# A nanobody against a proline loop of a phage tail assembly protein

A proline sat in the middle of the site, in a loop of a phage tail assembly protein from Nevskia sp. Its ring offered a small nonpolar surface, flanked by backbone groups available for hydrogen bonding. The binder was a nanobody (VHH).

Target sequence, possibly one domain of the protein: MKTITGTLRDGITISGKTHLEFELREPTTDDLFEAEDEAGTDTPLKFNGAVIARTLVRCGTFNGPFTFQMIRKLTRRDYVTLSNAMKEAEKLGEG

Starting nanobody: EVQLVESGGGLVQAGGSLRLSCVASGITISNRRLAWYRQPPGNERDWVATIFGDTTYYADSVKGRFTVSRDNAKNTLYLQMNSLEPEDTATYYCWDNNKQIWGQGTLVTVSS

This is the structural model for those sequences.
């Protein structure tokens, strides 16, 4: 399984520590079905967020799991960074 | 229907031990990323421990005192809590990464 890595500007705070460097894996079909069940497909922002929550492998030294509430707390810029990385991760499976 | 049901909480004196259980139904816990979180009174939920396969991870505040484990045959996740301190007082929740679901929680109260 291949991953996409990157760095957040503002980061995700876990137990008082802020983490910046992330790793995303390619979503499986199950991740997409579960995200659809949670958020539907008519709300692309929420749907993509639900996929990101399931596919984040790590951020800094935190090895997951990530909750949707953690995604909801992201700054807009960091959400865009993760959303772009998710699109790149999906292309890894298209090879 | 997928459910996670926590149990084993209660009142314990500082220095004591408790073992929490999280029984899963509707999913098989093997090969899943599962975690314990806790919510102290008046605070947000904080991560405690994660298990994925045979690998475990712990928050610094609990490292060396808490042990997460699972019994695949019983479809149950455990949290063994030793050397409990008053700051460990919280409602403890188990969490499944794929379903993004919580259990109902089990309250642990540690008195001084």
């Amino acid at each position: 399984m291949k991953t996409i890595t990157g760095t957040l500007r503002d980061g995700i705070t876990i137990s008082g520590k802020t983490h910046l460097e992330f790793e995303l894996r390619e979503p499986t079909t199950d991740d997409l079905f579960e995200a659809e069940d949670e958020a539907g497909t008519d709300t692309p922002l929420k749907f993509n967020g639900a996929v990101i929550a399931r596919t984040l492998v790590r951020c800094g030294t935190f090895n997951g799991p990530f909750t949707f509430q953690m995604i909801r707390k992201l700054t807009r810029r960091d959400y865009v960074t993760l959303s772009n990385a998710m699109k790149e991760a999906e292309k890894l499976g298209e090879g | 229907e997928v459910q996670l049901v926590e149990s084993g909480g209660g009142l314990v004196q500082a220095g004591g031990s408790l073992r929490l259980s999280c029984v899963a139904s509707g999913i098989t816990i093997s090969n899943r990323r599962l975690a314990w979180y806790r919510q102290p009174p008046g605070n947000e939920r904080d991560w405690v421990a994660t298990i994925f396969g045979d690998t475990t991870y712990y928050a610094d505040s609990v490292k060396g005192r808490f042990t997460v484990s699972r019994d695949n045959a019983k479809n149950t996740l455990y949290l063994q809590m030793n050397s409990l301190e008053p700051e460990d007082t919280a409602t403890y929740y188990c969490w499944d990464n794929n379903k993004q679901i919580w259990g109902q929680g089990t309250l642990v109260t540690v008195s001084s």

All structures were modeled, and every effect on binding is a computed estimate that no experiment has tested. Numbering runs sequentially along each chain, with no antibody scheme.

The proline was the target's P65, in the loop from F62 to T67. Nearby helices presented acidic D30, D31, E34 and E38, along with A53 and R54. All three binder CDRs touched P65, while framework Y37 hydrogen-bonded to its backbone and framework E44 formed a salt bridge with target K73.

Each mutant was built on the best design so far, the current lead, and replaced it only if predicted to bind better.

## CDR3 between the loop and the helices

In W95→Y/N98→F, both substitutions fell in CDR3. Binder W95 had rested against target P65 and T67, while N98 had hydrogen-bonded to target D30 and, through its backbone, to R54. The mutant showed improved predicted binding and became the current lead. Y95 kept the old contacts and added target F66, including a hydrogen bond to its backbone. F98 kept the R54 bond and lay against D30 and E34, probably covering their nonpolar stems. Nearby, binder N97 moved its hydrogen bond from the backbone of target R54 to that of A53, and Q100 traded its bond to F66 for contact with E38. Neither substitution could be credited alone.

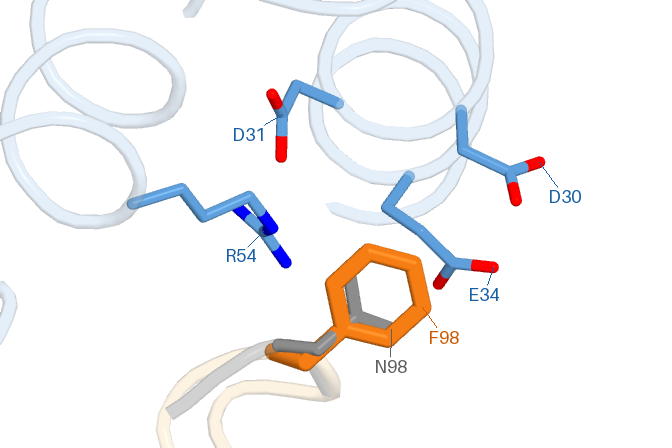
N98→F near target D30, D31, E34 and R54, with the old side chain gray, the new one orange and target residues blue. Here and below, any dashes link polar atoms that lie close in one sampled model; the text counts only contacts that most of the models share.

F98→E/Q100→E replaced the ring lying over target D30 and E34 and the glutamine that touched E38 and bonded to the F68 backbone. Carrying these substitutions, the binder was predicted to bind far worse than the current lead. Its position on the target could not be modeled reliably. Placing carboxylates beside an already acidic surface probably caused repulsion.

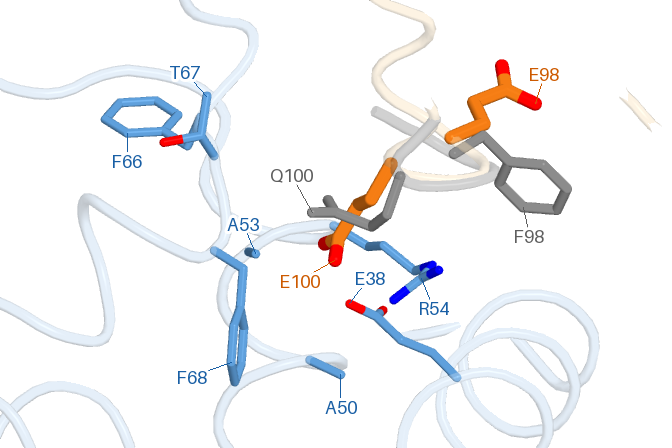
F98→E/Q100→E overlaid on the earlier pose, near target E38, R54, F66 and F68.

Y95→W/N97→W altered the tyrosine on target P65, F66 and T67 and the asparagine that touched P65 and bonded to the A53 backbone. The pair made predicted binding much weaker, and no dependable complex emerged. The starting design had accommodated W95, so suspicion fell on W97, probably too bulky for the space between loop and helix.

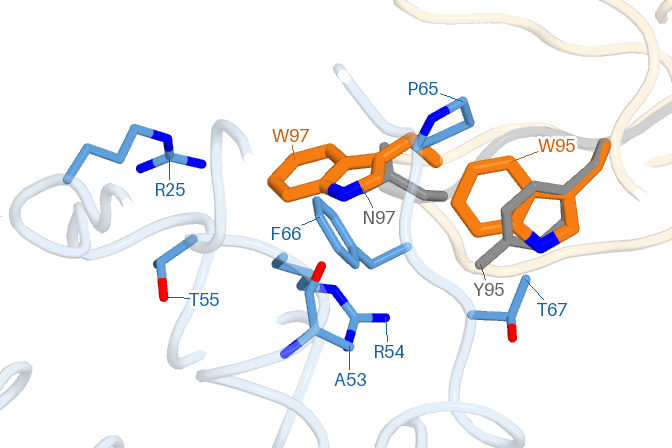
Y95→W/N97→W overlaid on the earlier pose, near target A53, R54, P65, F66 and T67.

## CDR2 and the base of CDR3

D54→E lengthened a binder CDR2 residue that had no consistent contact with the target. Once it was made, the binder was expected to grip about as tightly as the current lead, which stayed in place. E54 also stayed clear of the target, although binder T50 picked up contact with G64. Keeping the same charge outside the interface apparently mattered little.

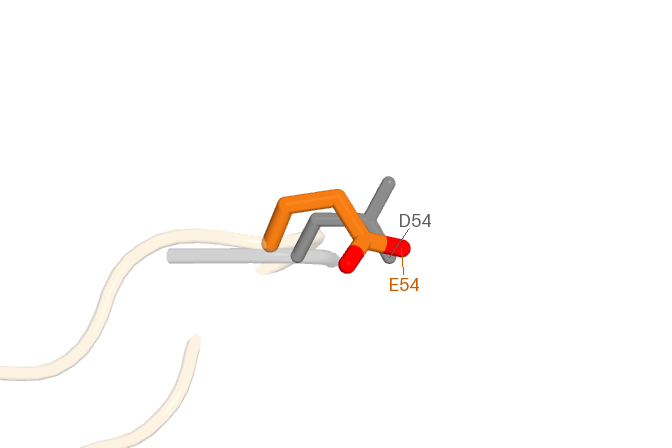
Binder D54→E, with no target residue close enough to draw.

Y95→V removed the ring that lay against target P65, F66 and T67, together with the hydrogen bond to the F66 backbone. Predicted binding under this substitution was severely impaired, and the binder found no well-defined placement. This single change showed how much depended on position 95. Valine was probably too short to cover the loop.

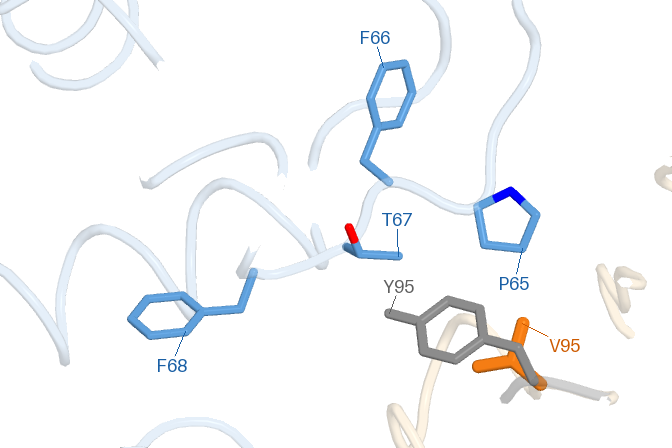
Y95→V near target P65, F66, T67 and F68.

T50→N/N97→V/K99→R changed three polar residues. Binder T50 and N97 had both touched target P65, bonding to the backbones of G64 and A53 respectively, and K99 had formed a salt bridge with E34. Against the current lead, the mutant was predicted to bind far more weakly. Its docking was too uncertain to give contacts. Valine could not supply a side-chain hydrogen bond, a plausible cost that could not be separated from the other changes.

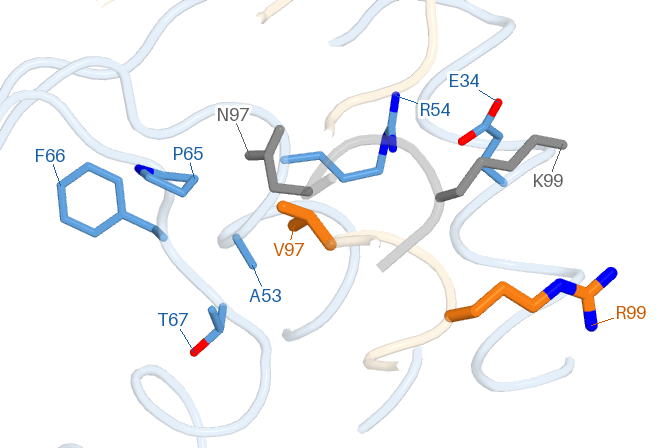
N97→V/K99→R near target E34, A53, R54 and P65.

Y57→W/Y95→I replaced the CDR2 tyrosine resting on target N63 and the CDR3 tyrosine spanning P65 to T67. The mutant showed reduced predicted binding. W57 still met N63, but I95 only grazed P65 and T67. Binder N97 lost its bond to A53, and Q100 exchanged E38 contact for a bond to the F66 backbone. As with valine, a branched aliphatic side chain seemed a poor substitute for a ring, though W57 may have contributed.

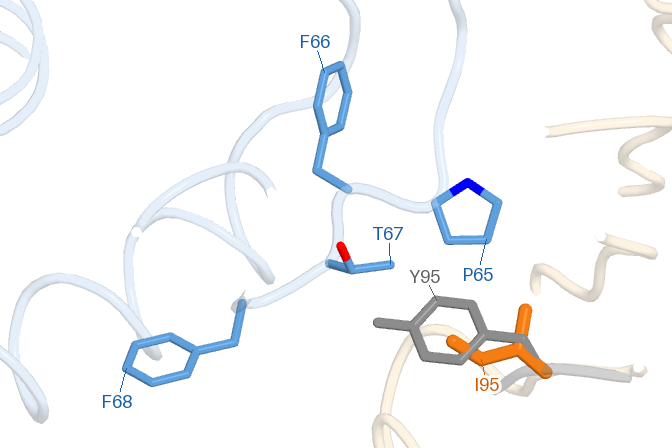
Y95→I near target P65, F66, T67 and F68.

## The acidic helix and the rim of the loop

Y57→W/N97→S/F98→L altered the binder's contacts with target N63, with A53 and P65, and with D30 and E34, respectively. Carrying all three, the binder was predicted to bind worse than the current lead. W57 stayed on N63 and S97 on P65, but serine made no bond to A53. L98 kept only its backbone bond to R54. The smaller side chains at 97 and 98 probably fell short of their partners.

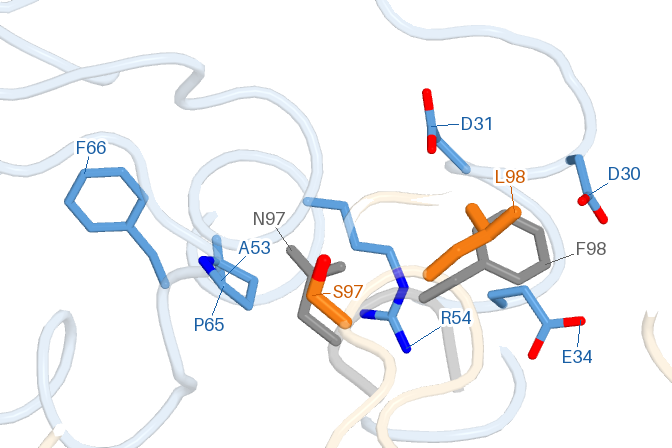
N97→S/F98→L near target D30, E34, A53, R54 and P65.

F98→K/K99→H replaced the ring over target D30 and E34 and the lysine paired with E34. These substitutions made predicted binding weaker. K98 formed salt bridges with D30 and D31 but lost E34, while H99 touched E34 without a salt bridge. Exposed ion pairs compete with water, and the new ones may not have repaid the loss of the ring and the original pair.

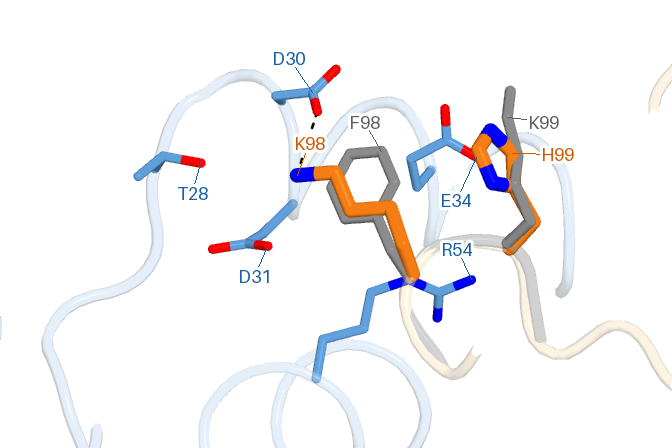
F98→K/K99→H near target D30, D31, E34 and R54.

Y57→S shortened the binder side chain that lay against target N63. With this change, the binder was expected to hold the target more loosely than the current lead did. S57 made no lasting contact, and gains elsewhere, by binder W47 with target S15 and T50 with G64, did not compensate. Covering N63 with the ring therefore seemed worthwhile.

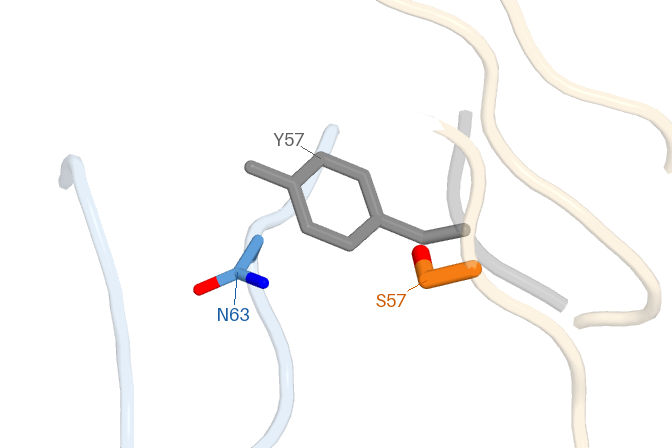
Binder Y57→S near target N63.

Y57→H/N97→H/Q100→R changed the ring on target N63, the asparagine bonded to the A53 backbone, and the glutamine that met E38 and the F68 backbone. Predicted binding was greatly impaired, with no trustworthy arrangement of the two proteins. Arginine might have complemented E38, but the larger side chains at 97 and 100 may have disrupted the backbone hydrogen bonds. The cause remained unresolved.

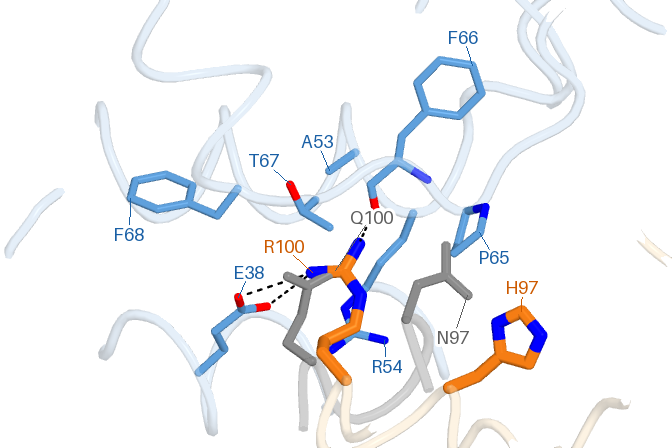
N97→H/Q100→R near target E38, A53, P65 and F68.

## The side chains around the proline

Y95→D/N97→Q/F98→W altered the binder residues that met target P65 to T67, the A53 backbone, and D30 and E34, respectively. Compared with the current lead, this mutant was predicted to bind much more weakly, and its binding mode was unclear. A short, charged aspartate against the proline was a likely liability, consistent with the valine result, so little could be concluded about Q97 or W98.

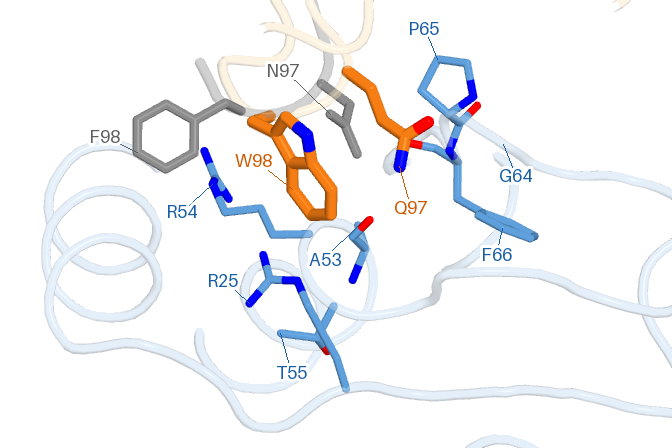
N97→Q/F98→W overlaid on the earlier pose, near target A53, R54, P65 and F66.

T50→I/F98→L removed the threonine that touched target P65 and bonded to the G64 backbone, and the ring over D30 and E34. The mutant showed sharply reduced predicted binding and did not settle convincingly on the target. L98 had appeared earlier in a milder loss. That suggested, without proving it, that a larger side chain lacking a hydroxyl suited position 50 poorly.

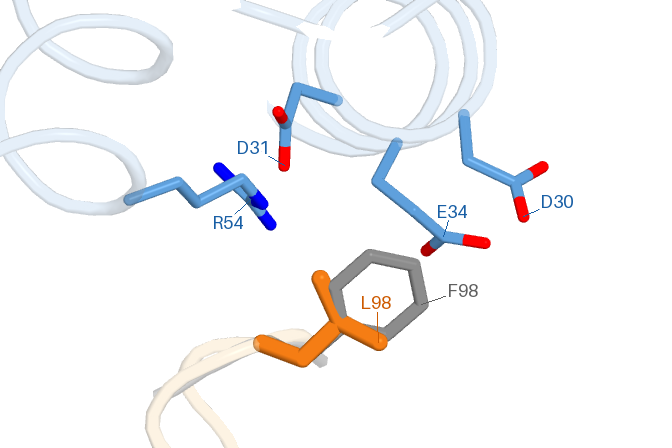
F98→L overlaid on the earlier pose, near target D30, D31, E34 and R54.

R33→K/A35→F/Q100→S reached into CDR1. Binder R33 had bonded to the target N63 backbone and touched G64 and P65, A35 had sat against P65, and Q100 had met E38 and F68. Carrying these substitutions, the binder was predicted to bind far worse than the current lead, and no credible complex formed in the model. A phenyl ring in place of alanine's methyl may have crowded the proline, though the other changes also put hydrogen bonds at risk.

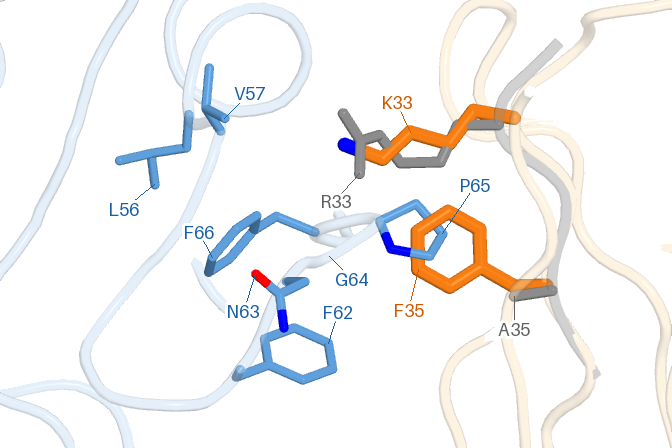
R33→K/A35→F overlaid on the earlier pose, near target V57, N63, G64 and P65.

R33→T/T50→S/Y95→F trimmed three binder residues that touched target P65 and had bonded to the backbones of N63, G64 and F66, respectively. Together they made predicted binding stronger, and the mutant became the current lead. T33 touched only P65, S50 kept the G64 bond, and F95 lay against P65 and T67. Binder F52 gained contact with N63 and G64, Q100 left E38 and bonded to the F66 backbone, and N97 lost its A53 bond. Smaller side chains may have let the loop seat better, and the tyrosine hydroxyl was evidently dispensable in this combination.

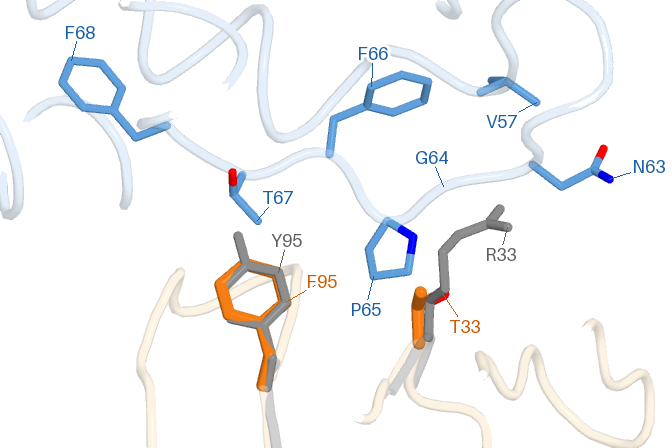
R33→T/Y95→F near target N63, G64, P65, F66 and T67.

T33→R restored arginine where threonine had touched only target P65. Once it was made, the binder was expected to grip more tightly than the current lead, and this mutant took its place. R33 hydrogen-bonded to the backbones of target V57 and N63, while binder N97 gained bonds to those of A53 and F66. Arginine's length and hydrogen-bond donors probably reached carbonyls that threonine could not. The previous gain thus appeared to have come from S50, F95 or both, despite T33.

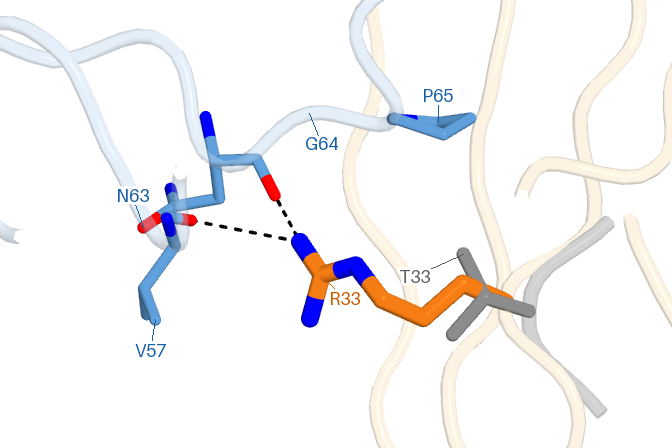
T33→R near target V57, N63, G64 and P65.

## Backbone groups along the loop and helix

R33→L/L34→I/S50→N changed the arginine bonded to target V57 and N63, a binder leucine that only brushed P65, and the serine bonded to G64. Predicted binding was strongly impaired. L33 lay against G64 and P65, N50 touched P65, and I34 had no persistent contact. The hydrogen bonds from positions 33 and 50 were gone, and simple contact with the loop apparently could not replace them.

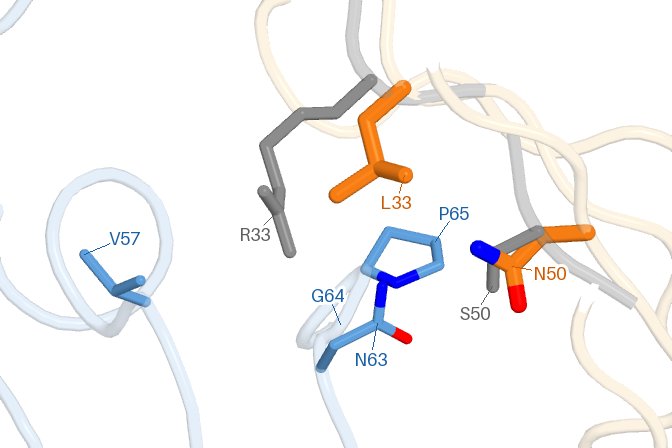
R33→L/S50→N near target V57, N63, G64 and P65.

Y57→L/N97→P replaced the ring on target N63 and the asparagine that touched P65 and linked the A53 and F66 backbones. Against the current lead, the mutant was predicted to bind far more weakly. L57 scarcely reached N63, and P97 kept only the P65 contact. Binder R33 also lost its bond to target V57, and W47 lost I14. Proline cannot donate a hydrogen bond and may have distorted CDR3, adding to the cost of the missing ring.

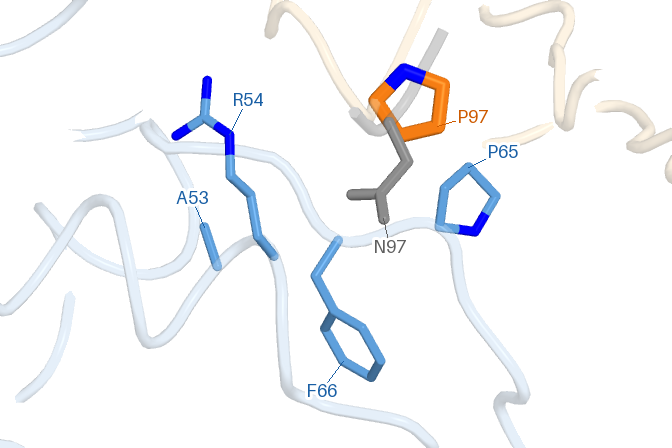
N97→P near target A53, R54, P65 and F66.

N97→Q/K99→R lengthened the asparagine linking target A53 and F66 and replaced the lysine paired with E34. The mutant showed reduced predicted binding. Q97 still touched P65 and bonded to the backbones of A53, R54 and L56, but no longer F66. R99 kept the salt bridge, and binder F95 gained contact with F66. These contacts did not readily explain the decline, although the lost link between helix and loop may have mattered.

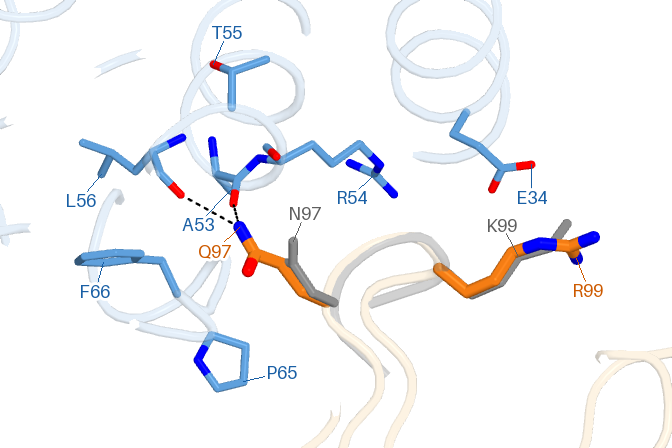
N97→Q/K99→R near target E34, A53, R54, L56 and F66.

## What the target favored

The best design came from the T33→R mutant and differed from the start by T50→S/W95→F/N98→F. It was predicted to bind far better than the starting nanobody, with a confidently modeled interface.

Final nanobody: EVQLVESGGGLVQAGGSLRLSCVASGITISNRRLAWYRQPPGNERDWVASIFGDTTYYADSVKGRFTVSRDNAKNTLYLQMNSLEPEDTATYYCFDNFKQIWGQGTLVTVSS

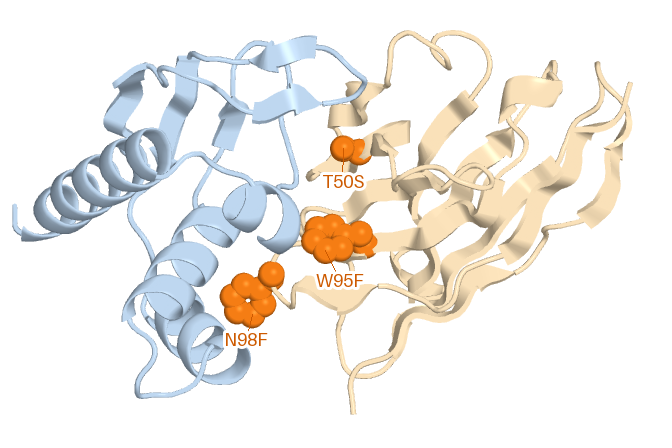
The final complex, with the target pale blue, the binder pale orange and side chains that differ from the start as orange spheres.

The predictions favored a close fit around target P65 and hydrogen bonds to the surrounding backbone. Single substitutions gave the clearest support for an aromatic ring at binder position 95 against P65 and T67, arginine at 33 reaching V57 and N63, and tyrosine at 57 over N63.

Combined substitutions pointed, less firmly, to alanine at binder position 35, a small hydroxyl side chain at 50 for G64, asparagine at 97 linking A53 and F66, and glutamine at 100 for the F66 and F68 backbones. On the acidic helix, the predictions favored phenylalanine at 98 over D30 and E34, with lysine at 99 pairing with E34. Binder framework residues Y37, E44, D46, W47 and W102 also met the target but were never varied.

The predictions argued against small or aliphatic residues at 95 and 57, added bulk at 35, 50 or 97, and acidic residues at 98 and 100. New salt bridges or hydrogen bonds did not ensure a predicted gain when they displaced existing contacts.